The target was an outer membrane protein from Bacteroides: MKKRNFIVSGLSALAIMVAFTQCDGNKAANTTSDNSTPAGSVSDLKIAYVEIDSLLNNYNLCKDLNEAMIKKQENVEVTLKEKMKSLDNEMRDFERKYQNHVFTPERAQQEQNRLIKKRQDLEALHQRLMGELQQESDKNNIQLRDSINAYLKEYNKTKGYNLIINNAGFNNLLYADPALNITQEVIDGLNKRYTPAKAE

The starting binder was a nanobody, numbered here sequentially along its chain: ELQLVESGGGLVQAGGSLTVSCAASGDISNIARMGWSRQAPGKERELVAEIFLNFLWTYADTVKGRFTISRDNAKNTLYLQMNSLKPEDTAMYYCAARKLVGGGSEAHWGQGTQVTVSG

Every structure and effect on binding below was a computed prediction, plausible perhaps, but not measured.

The first design changed the binder's leucine 56 to tyrosine and arginine 98 to histidine, and the call was that predicted binding went far down. Binder Leu56, in CDR2, had rested against the target's Asn140, Asn141 and Leu144, while binder Arg98, in CDR3, had formed a salt bridge with target Asp53. The variant could not be placed reliably. Tyrosine may have been too bulky, or histidine too short and too weakly charged, but the two effects could not be separated.

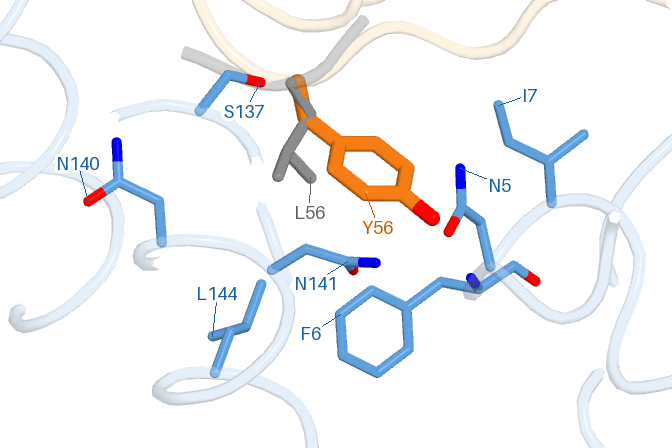
Leucine 56 to tyrosine, overlaid on the baseline pose, with the old side chain gray, the new one orange, and target residues including Asn140, Asn141 and Leu144 blue. Each close-up shows one of several predicted models, with close polar atoms joined by dashes; a bond that most other predictions lack is treated as absent in the text.

Mutating leucine 53 to glycine had essentially no effect on predicted binding. This CDR2 leucine had leaned on target Asn66, which glycine only grazed, and the binder shifted so that its Ala107 met target Phe170. The leucine seemed dispensable, but the starting design remained the baseline.

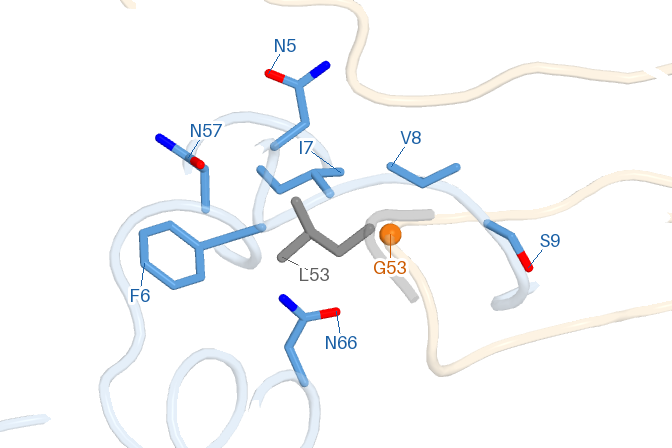
Leucine 53 to glycine, near target Asn57 and Asn66.

Should arginine 33 be changed to leucine and leucine 100 to isoleucine, the prediction ran, recognition of the target would deteriorate sharply. Binder Arg33, in CDR1, had made a salt bridge to target Asp53, and binder Leu100 had lain against target Asp53 and Asn57. No dependable complex emerged. Removing a positive charge beside the aspartate was a plausible cause, though isoleucine's different branching may also have mattered.

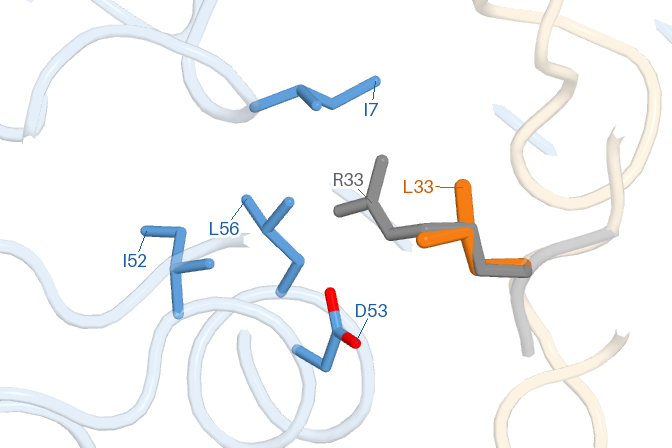
Arginine 33 to leucine, overlaid on the baseline pose beside target Ile52, Asp53 and Leu56.

With arginine 33 to tryptophan and phenylalanine 55 to tyrosine, the modelled binder appeared to hold the target far less tightly. Binder Phe55 had nestled among the target's helical residues Cys62, Leu65, Asn66, Met69, Asn140 and Leu144. Tyrosine would bring a hydroxyl into that largely nonpolar patch, and tryptophan could not replace arginine's charge at target Asp53. The pose was too uncertain to test either explanation.

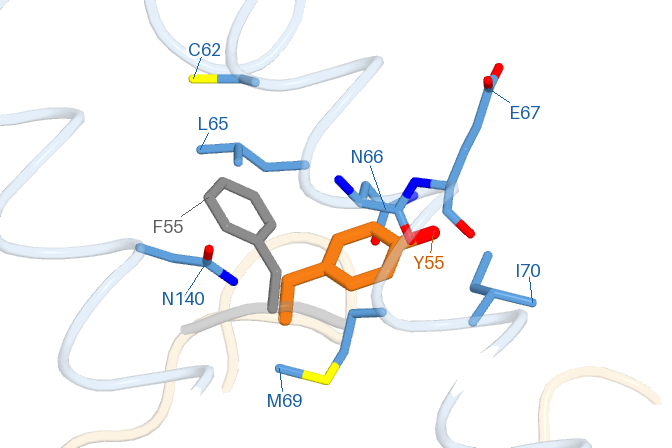
Phenylalanine 55 to tyrosine, overlaid on the baseline pose among target Cys62, Leu65, Asn66 and Met69.

Predicted binding after arginine 33 to lysine, glutamate 50 to glutamine and asparagine 54 to leucine deteriorated greatly. Binder Glu50 had lacked a stable target partner, whereas binder Asn54 had touched target Ile70 and made backbone hydrogen bonds to Asn66 and Gln73. The new contacts were unclear. Keeping a positive charge at binder position 33 was not enough in this combination.

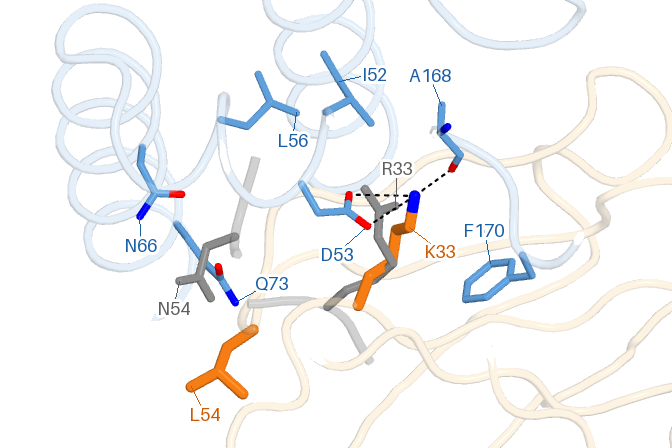
Arginine 33 to lysine and asparagine 54 to leucine, with target Asp53, Asn66 and Gln73.

For phenylalanine 52 to serine, asparagine 54 to aspartate and arginine 98 to phenylalanine, the call was a steep fall in computed binding. Binder Phe52 had covered the target's Asp53, Leu56 and Asn57, a surface serine was probably too small to span. The design also removed the Arg98 charge that had paired with target Asp53, and it found no convincing placement.

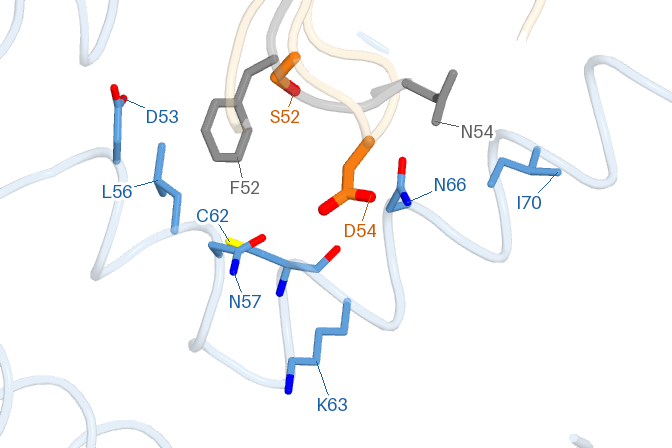
Phenylalanine 52 to serine and asparagine 54 to aspartate, overlaid on the baseline pose near target Asp53, Leu56, Asn57 and Asn66.

Changing serine 105 to alanine improved predicted binding. This CDR3 residue gave up a hydrogen bond to target Asp53 and settled against target Glu51. As the pose shifted, binder Arg98 gained a salt bridge to target Glu51, binder Gly103 a backbone hydrogen bond to target Asn181, and binder Ala107 a contact with target Phe170, while CDR2 lost some contacts. Losing the hydroxyl apparently let CDR3 sit more favorably. This design became the baseline.

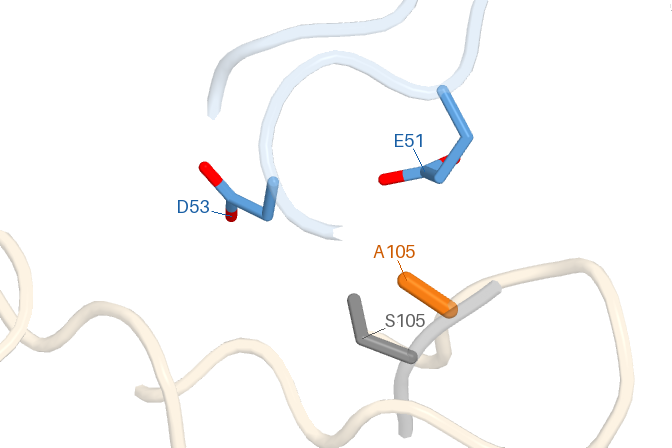
Serine 105 to alanine, beside target Glu51 and Asp53.

Were tryptophan 57 changed to proline, threonine 58 to asparagine and alanine 105 to serine, recognition was expected to deteriorate. Binder Trp57 had spread across the target's Met69, Leu133, Gln134 and Ser137, but neither Pro57 nor Asn58 kept a lasting contact. Binder Ser105 hydrogen-bonded to target Glu51, yet the pose moved and binder Arg98 lost its salt bridges. Both loops seemed to suffer.

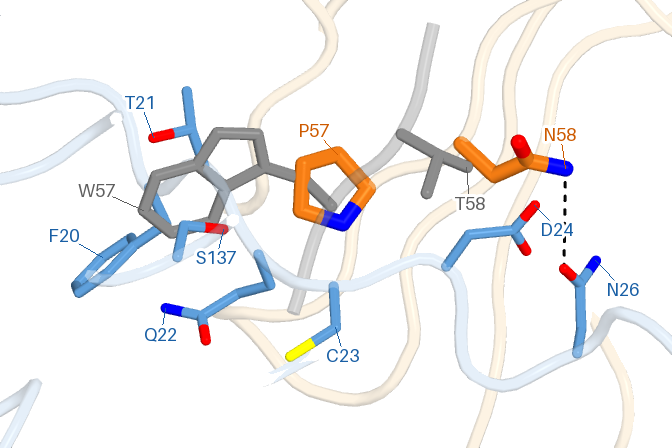
Tryptophan 57 to proline and threonine 58 to asparagine, with target Phe20, Gln22, Asp24 and Ser137.

With phenylalanine 55 to valine and threonine 58 to asparagine, the binder was predicted to grip more tightly. Valine gave up the target's Cys62 and Met69 but fitted against Leu65, Asn66 and Asn140, with backbone hydrogen bonds to those asparagines. Binder Asn58 hydrogen-bonded to target Asn141, which threonine had only brushed, and binder Asn54 recovered its contacts with target Asn66 and Ile70. A smaller side chain may have let the loop's backbone approach the helices, though neither mutation was tested alone. Both entered the baseline.

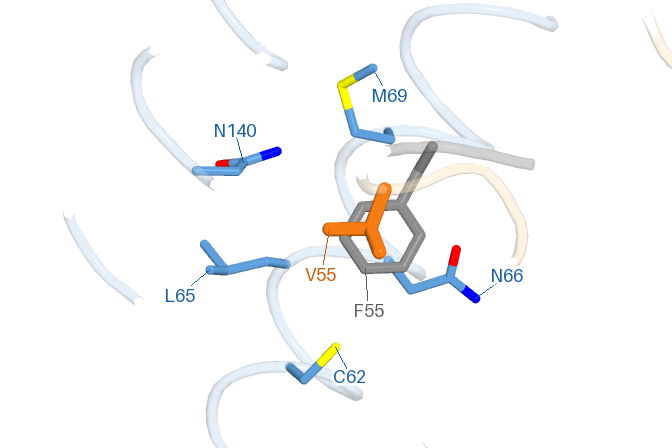
Phenylalanine 55 to valine, among target Cys62, Leu65, Asn66, Met69 and Asn140.

Modelled binding after tryptophan 57 to isoleucine, glycine 103 to proline and glycine 104 to arginine deteriorated severely. The tryptophan had contacted the target's Met69, Gln73, Leu133 and Ser137, whereas the CDR3 glycines had hardly reached the target. No trustworthy pose remained. Isoleucine may have been unable to replace the broad indole ring, or CDR3 may have needed its flexibility.

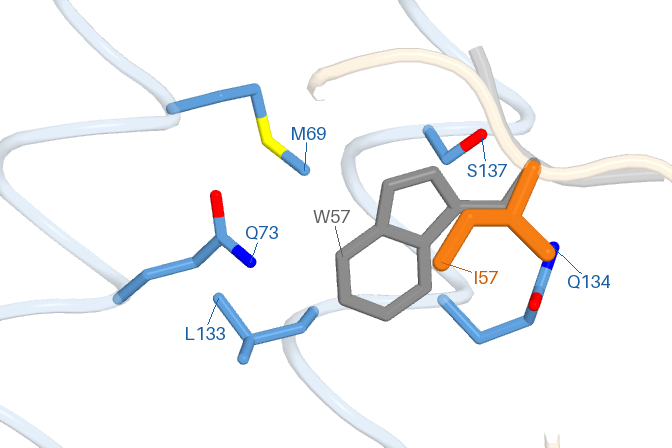
Tryptophan 57 to isoleucine, overlaid on the baseline pose against target Met69, Gln73, Leu133 and Ser137.

The call for leucine 53 to lysine, glycine 103 to proline and glycine 104 to arginine was that predicted binding went up. Lysine traded leucine's contact with target Asn66 for a hydrogen bond to target Asn57, a good match for a long side chain with a polar tip. Binder Pro103 and Arg104 stayed at the fringe, so contacts did not explain any contribution from them. Their acceptance here suggested that losing the tryptophan had caused the previous drop. All three mutations were carried forward.

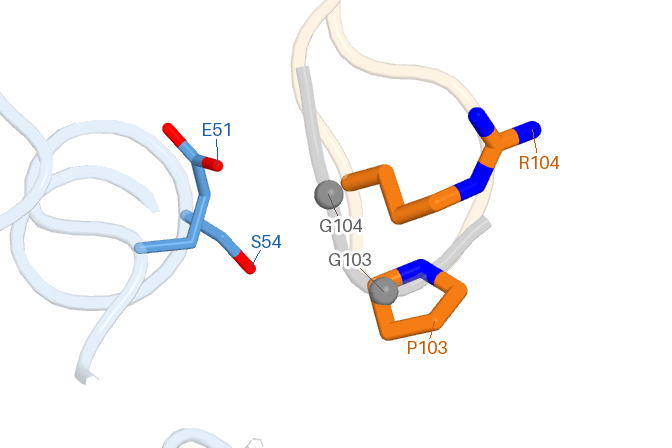
Glycine 103 to proline and glycine 104 to arginine, near target Glu51 and Ser54.

Together, leucine 56 to isoleucine, asparagine 58 to glutamate and tyrosine 59 to leucine weakened predicted binding. Isoleucine retained the target's Asn141 and Leu144 but lost Asn140, and binder Leu59 scarcely reached target Gln134, where tyrosine had rested. Glutamate preserved the hydrogen bond to target Asn141. Thinner packing along this helix was a likely cost, although the added charge could not be excluded.

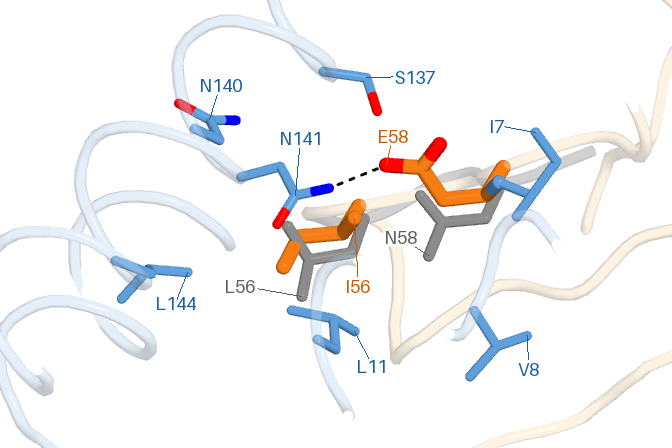
Leucine 56 to isoleucine and asparagine 58 to glutamate, beside target Asn140, Asn141 and Leu144.

Should valine 55 revert to phenylalanine and alanine 105 to serine, recognition was predicted to deteriorate. The ring regained the target's Cys62 and Met69 but forfeited the backbone hydrogen bonds to Asn66 and Asn140, and binder Asn54 slipped away from target Asn66 and Ile70. Serine's hydrogen bonding to target Glu51 did not rescue the design, a reminder that a new hydrogen bond need not bring a net gain.

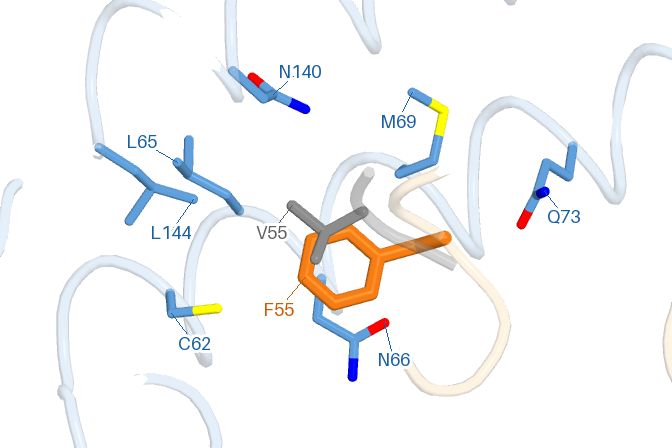
Valine 55 to phenylalanine, among target Cys62, Leu65, Asn66, Met69 and Asn140.

With asparagine 54 to leucine, valine 55 to leucine and alanine 105 to arginine, the modelled binder appeared to bind much less tightly. Binder Leu54 kept its packing but could not make asparagine's side-chain hydrogen bond to target Gln73. Binder Leu55 reached the target's Cys62 and Leu144 but lost valine's backbone bonds to Asn66 and Asn140. In the shifted pose, binder Arg105 formed a salt bridge with target Glu51 while binder Arg98 lost its own, and binder Trp109 left target Phe170. The arginines may have competed for the same partner.

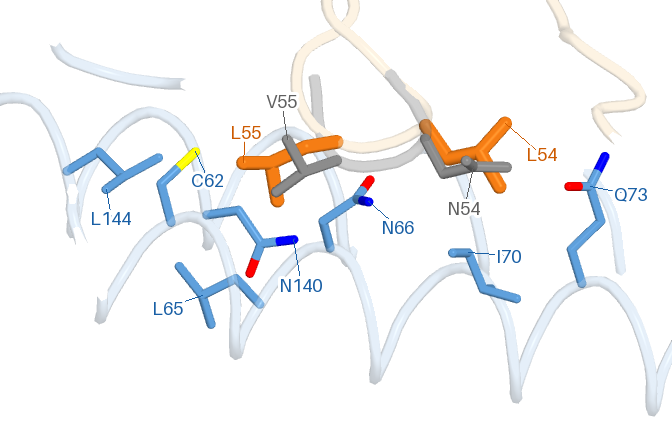
Valine 55 to leucine and asparagine 54 to leucine, with target Leu65, Asn66, Ile70, Gln73 and Asn140.

Computed binding after valine 55 to phenylalanine, tryptophan 57 to isoleucine and arginine 104 to proline fell a long way. Phenylalanine again lacked valine's backbone hydrogen bonds. Isoleucine abandoned the tryptophan's patch around target Met69, Met130 and Leu133, meeting target Val8 and Gly10 instead. The binder moved, and its Pro104 found target Leu173 and Tyr175, but these new contacts apparently could not make up for a loosened hold on the helices.

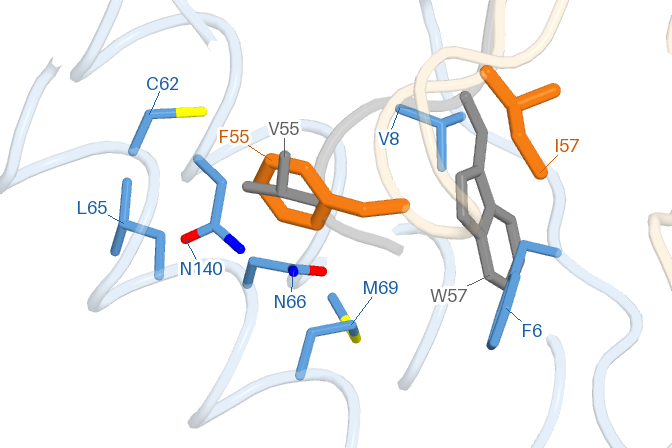
Valine 55 to phenylalanine and tryptophan 57 to isoleucine, with target Val8, Leu65, Asn66 and Met69.

For phenylalanine 52 to valine, valine 55 to histidine and arginine 104 to lysine, the call was that expected binding went sharply down. Where the ring had covered the target's Asp53, Leu56 and Asn57, binder Val52 merely skimmed target Leu56. Binder His55 touched target Asn66 and Met69 without the earlier backbone hydrogen bonds. Binder Lys104 remained as peripheral as the arginine, so the CDR2 mutations were the likelier causes.

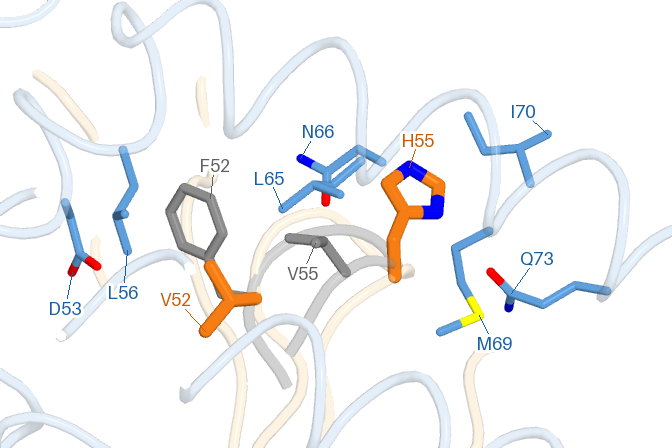
Valine 55 to histidine and phenylalanine 52 to valine, near target Asp53, Leu56, Asn66 and Met69.

Mutating phenylalanine 52 to arginine, arginine 98 to glutamine and glycine 102 to histidine greatly weakened predicted binding. In the baseline, binder Arg98 had paired with the target's Glu51 and Asp53, hydrogen-bonded to the backbone of Gly169 and lain against Phe170. Neutral glutamine could not supply those salt bridges. The design also replaced an aromatic contact and enlarged a glycine near target Ser54, and without a reliable pose no single cause could be assigned.

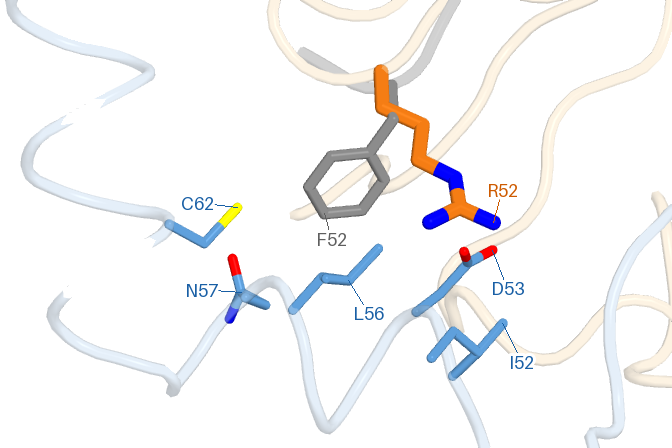
Phenylalanine 52 to arginine, overlaid on the baseline pose beside target Asp53, Leu56 and Asn57.

Were tryptophan 57 changed to alanine, alanine 96 to valine and leucine 100 to threonine, recognition was expected to decline. Binder Ala57 kept only a backbone hydrogen bond to target Ser137. Binder Val96 lost target Phe170, and binder Thr100 let go of target Asp53, Ser54 and Asn57. The shifted pose also parted binder Ala105 from target Glu51 and binder Trp109 from target Phe170. Lost packing on both sides of the interface probably accounted for the decline, and the baseline stood.

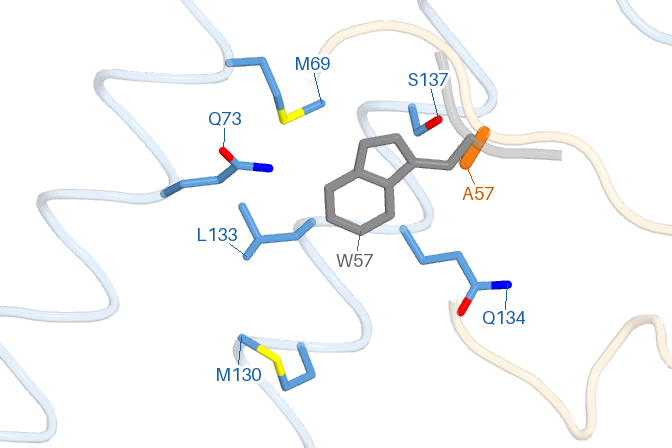
Tryptophan 57 to alanine, against target Met69, Met130, Leu133, Gln134 and Ser137.

The best design overall, predicted to bind far better than the start, combined leucine 53 to lysine, phenylalanine 55 to valine, threonine 58 to asparagine, glycine 103 to proline, glycine 104 to arginine and serine 105 to alanine. Its interface was modelled with confidence, and its sequence was: ELQLVESGGGLVQAGGSLTVSCAASGDISNIARMGWSRQAPGKERELVAEIFKNVLWNYADTVKGRFTISRDNAKNTLYLQMNSLKPEDTAMYYCAARKLVGPRAEAHWGQGTQVTVSG

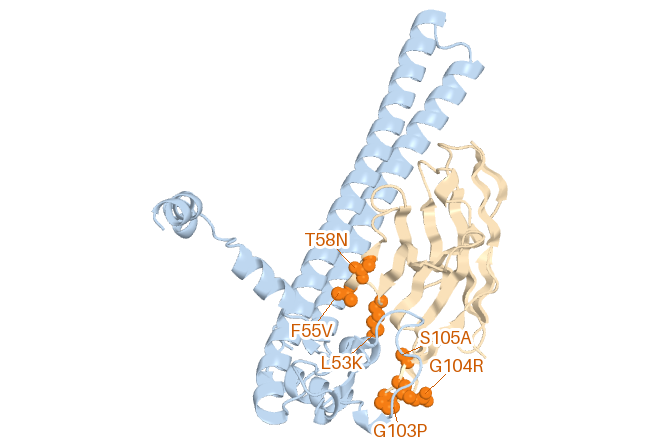
The whole final complex, with the target pale blue, the binder pale orange and the side chains that differ from the start as orange spheres.

Against the target's helices, the predictions favored a CDR2 that mixed packing with hydrogen bonds. That meant broad aromatics at binder positions 52 and 57, with phenylalanine over target Asp53, Leu56 and Asn57 and tryptophan over target Met69, Met130 and Leu133. Between them, the binder did best with a compact valine at 55 and a leucine at 56, while its Tyr59 covered target Gln134. The binder's polar Lys53, Asn54 and Asn58 answered the target's Asn57, Gln73 and Asn141, respectively.

At the target's acidic Glu51 and Asp53, the predictions favored arginines at binder positions 33 and 98, supported by leucine at 100 and a small alanine at 105, with binder Leu47, Ala96 and Trp109 gathered around target Phe170. They disfavored designs that replaced those arginines, shrank the aromatics, enlarged Val55 or put a rival arginine at 105. Most of these preferences were inferred from combined mutations, and only the predicted gain from alanine at 105 was seen in isolation.